Editing a nanobody against a DUF427 domain-containing protein

The starting design was a nanobody that sat against the strands and loops of its target, a DUF427 domain-containing protein, mainly through CDR3. All structures and changes in binding described here were computed, and none was measured.

Target sequence: MTSSGHRITIGPADGPVRVERDGEPVAESSRALALHETGCPVRLYLPPEDVRTDLLEPSATRTYCPFKGTASYWSLPGRPDAVWAYLDPKPEVAAIKGHFCFYGPDGT

Starting nanobody: QVQLVETGGGLVQPGGSLRLSCTASGYTFKNHADNWVRQAPGKGLEWLSGIRISSGTTYYVDSVKGRFTISRDNAKNTLYLQMNSLQPDDTAVYFCARSGGAHHIFEFAYWGQGTQVTVSS

The predicted pose of the binder on its target:
């Protein structure tokens, strides 16, 4: 909890999570995982079964996190790279494998 | 787009000090973070330290606390790493990296080319 200068914890989200963009439902989940990471806002990772993957356009964008691994990205209509997932995460965060996380409607 | 260029690497004796610089060009989102990461020969990437650009809040891996200091000059868009008490196992290529989105710290989208630090007698 205190020694590394960086910490991640993962647990269930506090309740159902709904994602809408421009009035369009994109995802709804009662099984989202809340990831808490040092210095970061809480991120909600949704299982792919609860996401309208027909709205997701794959992107070539990749980022690297030394603690979570390589993130893959998808776009929503009008929102490039607004969605990410770790398809092969580091073992410490295996629980979020294949779960989608969304930027907020203003790109935060 | 963001471009990052590291300078300041070199050869130093054990116990010595170096200051690395990373100059960024392109626009800066204030809620992004800059980081130092290193890769020793034959090893994976090791995160060392990060700083939020707007708040100046700093983060360190425990193994470098007290020896390394991260800072920024926001007017020059330049990131620094002051490294003191260097030892041979600090030998590595040192990269600066910038997070790729708002409020991200540890998801690196932009990378410099790296600068070599060699600690040897």

Residues are numbered sequentially along each chain, not by an antibody scheme. In CDR3, H104 lay against target W84 and Y103, I105 against target G39 and C40, and F106 among target H6, E37, C40 and F67. Binder E107 formed a salt bridge with target K68, and F108 paired its backbone with that of target Y64. From CDR2, R52 hydrogen-bonded to the backbone of target G39, while framework residues L45, W47 and W111 covered target Y64, P66 and F67. Each variant was made from, and compared with, the best design so far, called the baseline.

The first edit, H104→D, was predicted to be advantageous. The histidine had leaned on target aromatic rings and hydrogen-bonded to target Y103. The aspartate instead touched target C40 and formed a salt bridge with target R43. That charge pairing probably outweighed both the lost ring contacts and the nearness of the target's acidic E37. This variant became the baseline.

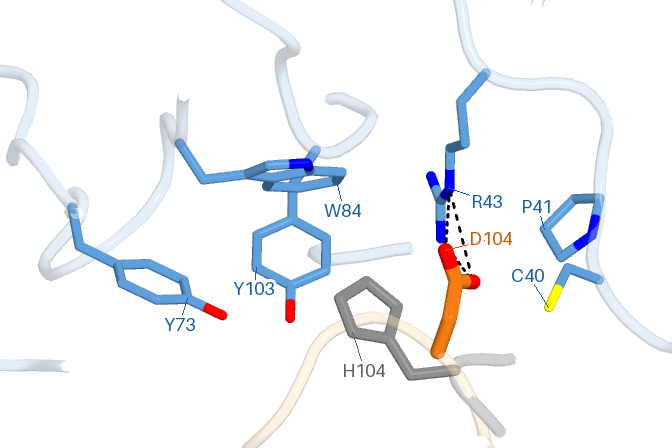
H104→D, with the old side chain in gray, the new one in orange and target residues including C40, R43, W84 and Y103 in blue. Dashes in these pictures mark polar contacts in a single prediction; the discussion ignores those that don't recur across predictions.

G100→R, also in CDR3, was expected to enhance affinity greatly. Glycine had made no lasting contact, whereas arginine reached target Y73, W84 and Y103 and hydrogen-bonded to both tyrosines. A long cationic side chain suits electron-rich aromatic rings, which may explain the gain despite the like charge of target R43 nearby. The edit was kept.

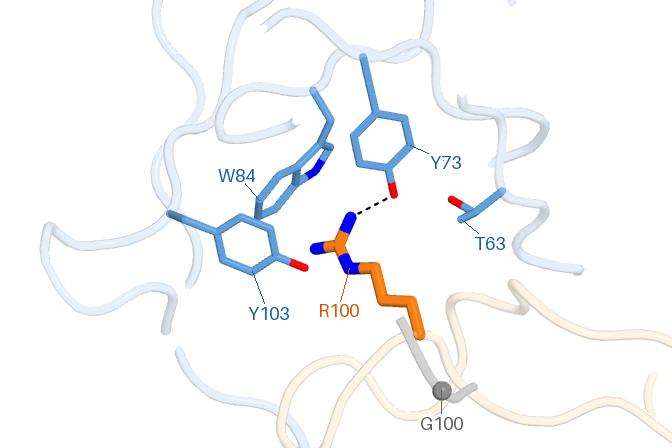
G100→R beside target T63, Y73, W84 and Y103.

With R100→Y and F106→R together, the nanobody was predicted to bind far worse. The edits removed the arginine from the target's aromatic patch and put a charge where a ring had met target H6, E37 and F67. No reliable bound structure emerged, so neither new contacts nor blame could be assigned. The baseline stood.

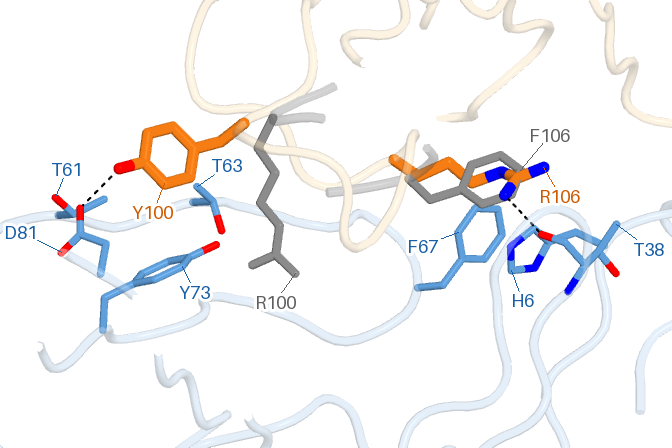
F106→R and R100→Y with target H6, T38, T63, F67 and Y73.

Pairing A102→G with F106→Y was predicted to be advantageous. Alanine had no persistent contact in the baseline, but the glycine backbone hydrogen-bonded to target R43. The tyrosine kept the phenylalanine's neighbors, also touched target C40, and added a hydrogen bond to the backbone of target T38, as its hydroxyl allows. This comparison alone could not divide the credit, and both edits entered the baseline.

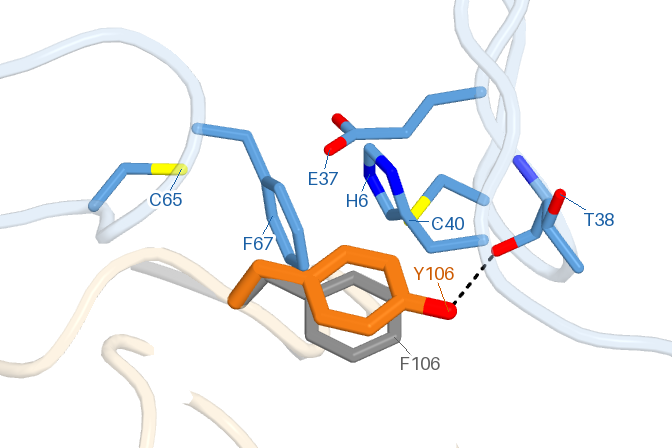
F106→Y among target H6, E37, T38, C40 and F67.

R52→E combined with R100→F was expected to reduce affinity sharply, and was dropped. The complex could not be modelled with confidence. Glutamate cannot donate the hydrogen bond that R52 gave target G39, and phenylalanine cannot reproduce the polar contacts of R100, so either edit could have contributed.

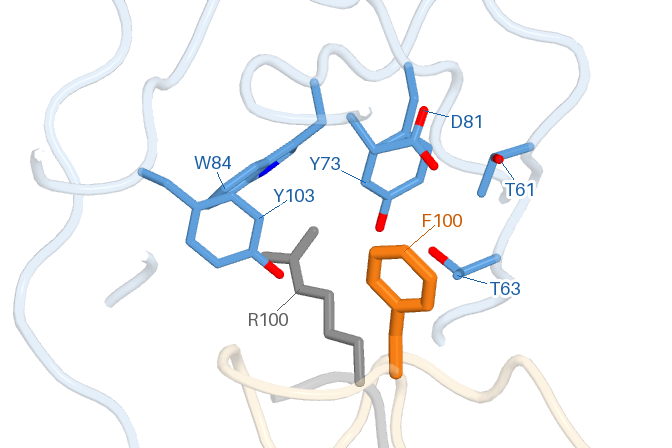
R100→F near target T63, Y73, W84 and Y103.

R100→K was predicted to be tolerated, with binding about unchanged. Lysine gave up the arginine's hydrogen bonds and lay along target T61, T63, Y73 and D81, while binder D104 picked up a hydrogen bond to target Y103. Another long, positive side chain could apparently serve through different contacts. With no gain, the baseline kept arginine.

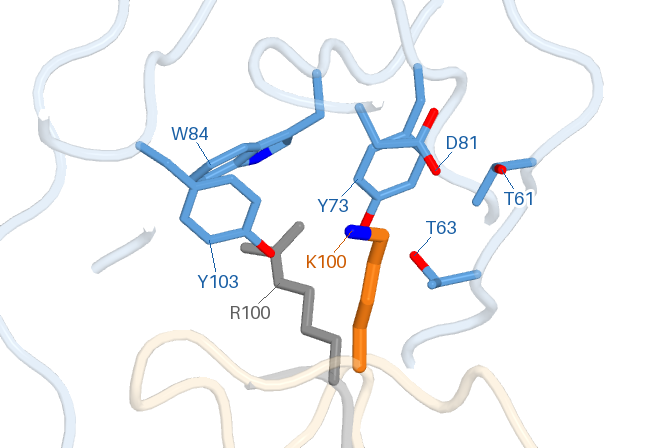
R100→K with target T61, T63, Y73, D81, W84 and Y103.

The variant carrying R52→Y and F108→M was predicted to bind much worse and was set aside. Tyrosine lost the bond to target G39 and found no stable partner. Methionine preserved the backbone pairing with target Y64 and rested on target Y64 and P66, but binder R100 lost its hydrogen bond to target Y73 and its contact with target W84. The cost could have come from either site.

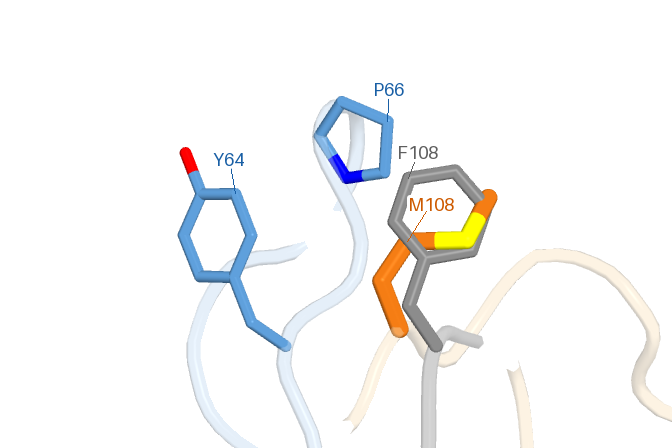
F108→M against target Y64 and P66.

R52→F with D104→V was predicted to be severely damaging. Phenylalanine only grazed target G39, and valine only brushed target R43 and Y103. Trading a hydrogen bond and a salt bridge for faint nonpolar contact plausibly explains the loss, though the share of each edit is unknown. Neither was retained.

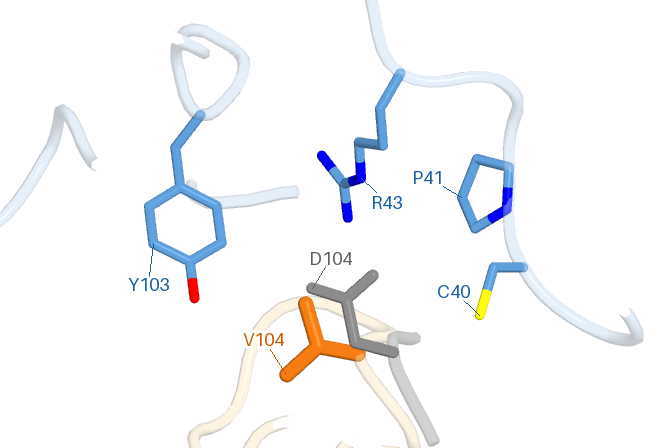
D104→V near target C40, P41, R43 and Y103.

Shortening a CDR3 acid by E107→D was expected to leave affinity much the same. Glutamate had bridged to target K68 while sitting near the like-charged target E37. Aspartate did neither, and merely skimmed target T63, Y64, Y73 and Y103. The lost attraction and the relieved repulsion may have cancelled. E107 stayed in the baseline.

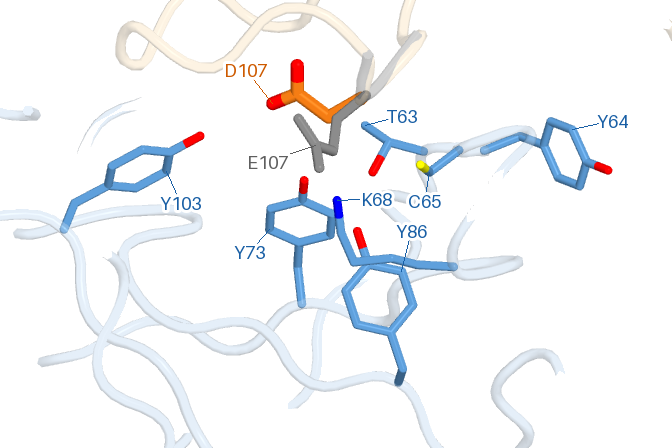
E107→D with target T63, Y64, K68, Y73 and Y103.

For I105→P, the prediction was far worse binding, so isoleucine remained. Proline still met target C40 but no longer target G39, and binder R100 shifted away from target W84 toward target T63 and D81. Proline restricts the backbone and lacks an amide hydrogen, so it may have distorted CDR3 beyond its own position.

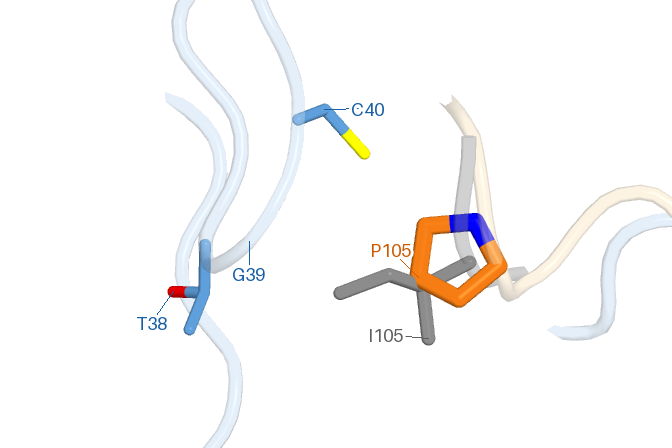
I105→P beside target T38, G39 and C40.

The reversion G102→A was predicted to be damaging. The backbone hydrogen bond to target R43 disappeared, and binder R100 lost its bond to target Y73 and its contact with target W84. New hydrogen bonds elsewhere evidently did not compensate. Because Y106 was unchanged, this variant showed that glycine contributed in its own right, perhaps by letting the loop bend toward target R43. Glycine was kept.

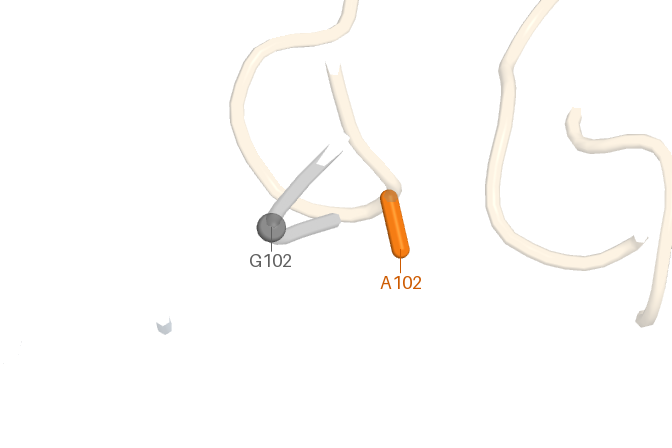
G102→A, with the old binder laid onto the new pose and no target residue close enough to be drawn.

R100→V was expected to reduce affinity greatly and was not adopted. Valine touched only target T63, leaving the aromatic patch, and binder I105 came away from target G39 and C40. A short, branched side chain seemingly could not span the distance that arginine and lysine had covered.

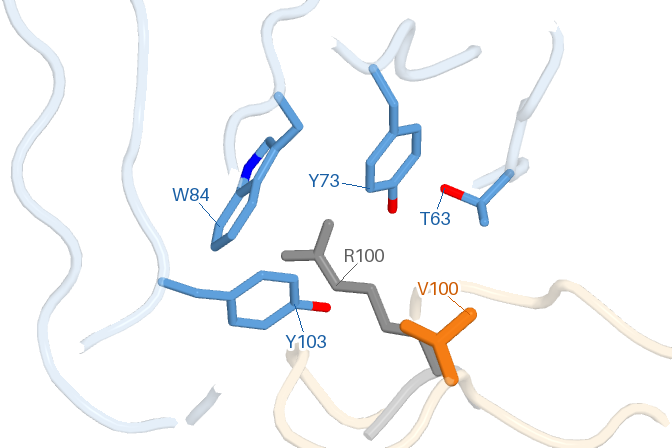
R100→V with target T63, Y73, W84 and Y103.

R100→T was also predicted to bind far worse. Threonine scarcely reached target T63, while binder G102 lost its bond to target R43 and I105 its contact with target C40. A hydroxyl was no remedy, suggesting that the position needed length, positive charge or both. The baseline was unchanged.

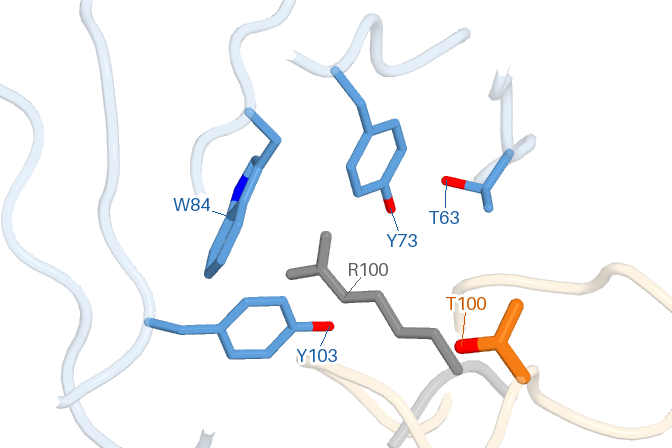
R100→T near target T63, Y73, W84 and Y103.

Together, R100→F and Y106→F were predicted to be highly damaging, and both were discarded. No dependable pose was available to inspect. Both edits removed hydrogen-bonding groups, but F106 had sat in the interface of earlier designs, so position 100 was the likelier, though unproven, cause.

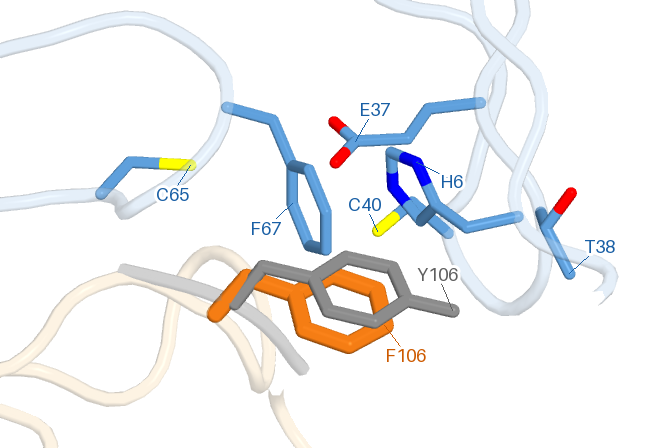
Y106→F among target H6, E37, T38, C40 and F67.

From F108→Y, a large drop in affinity was expected. Phenylalanine had rested on target P66 and paired its backbone with target Y64, but the tyrosine variant could not be placed reliably on the target. An added hydroxyl may fit poorly there, although no contacts were available to confirm this. F108 was retained.

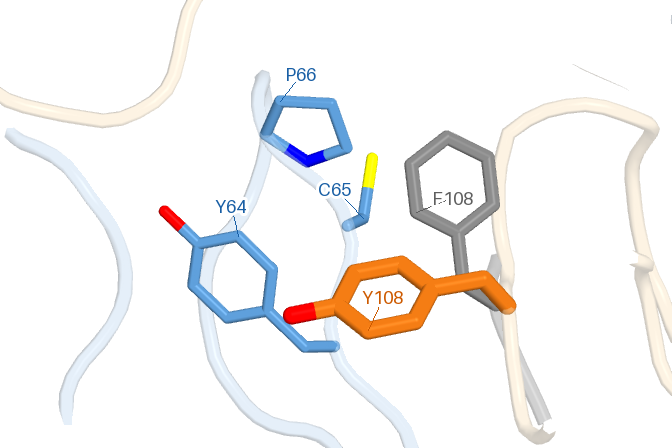
F108→Y beside target Y64, C65 and P66.

E107→Q was predicted to bind worse and was not carried forward. Glutamine lost the salt bridge to target K68 and made only glancing contacts, mostly with target aromatic residues, while binder R100 lost its bond to target Y73 and left target W84. Since aspartate had lost the same bridge without penalty, negative charge may have mattered more than that particular pairing.

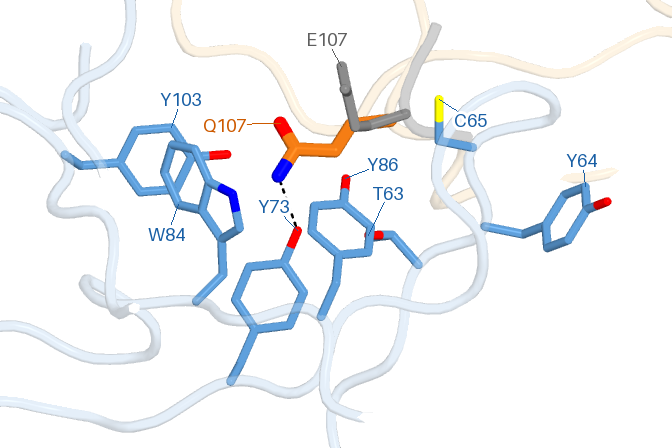
E107→Q with target T63, Y64, Y73, W84, Y86 and Y103.

R52→E with D104→Y was expected to reduce affinity steeply, leaving the baseline in place. Glutamate hardly met target G39. Tyrosine lay against target R43, W84 and Y103 but exchanged the salt bridge for a hydrogen bond, and binder R100 lost its bond to target Y103. The added ring contacts apparently could not offset these losses, though the two edits were not separated.

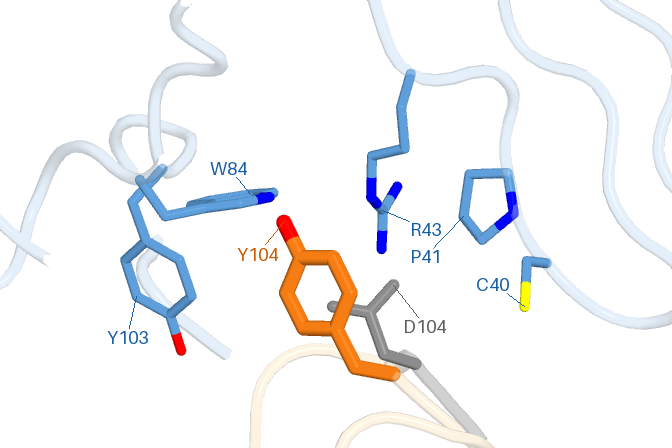
D104→Y near target C40, P41, R43, W84 and Y103.

The best design overall carried G100→R, A102→G, H104→D and F106→Y. It had a confidently modelled interface and was predicted to bind far better than the start.

Final nanobody: QVQLVETGGGLVQPGGSLRLSCTASGYTFKNHADNWVRQAPGKGLEWLSGIRISSGTTYYVDSVKGRFTISRDNAKNTLYLQMNSLQPDDTAVYFCARSRGGHDIYEFAYWGQGTQVTVSS

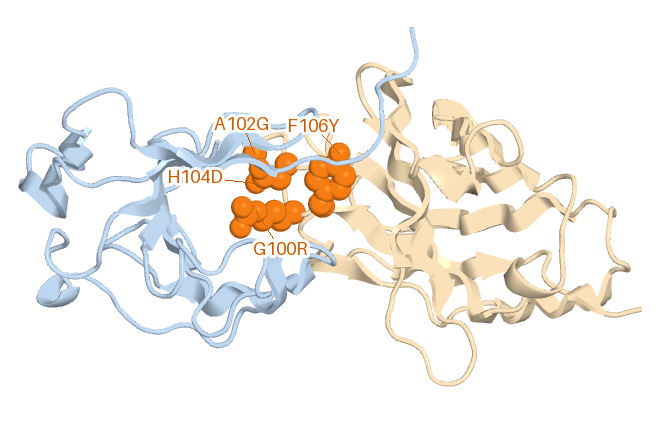
The whole final complex, with the target in pale blue, the binder in pale orange and the side chains that differ from the start as orange spheres.

Against this target, the predictions favored a CDR3 with a long, positive side chain at 100 to reach the patch around target Y73, along with glycine at 102 and aspartate at 104 to engage target R43. They favored an acid of either length at 107, isoleucine over proline at 105, and phenylalanine over tyrosine at 108. The best design also placed tyrosine at 106 against target H6 and F67, and kept R52 bonded to target G39, although neither position was edited alone. Its framework contacts with target Y64, P66 and F67 went untested. The predictions argued against short, branched residues at 100, alanine at 102 and glutamine at 107. On the weaker evidence of paired edits, they also discouraged aromatic rings at 100, arginine at 106, and replacing R52 or D104.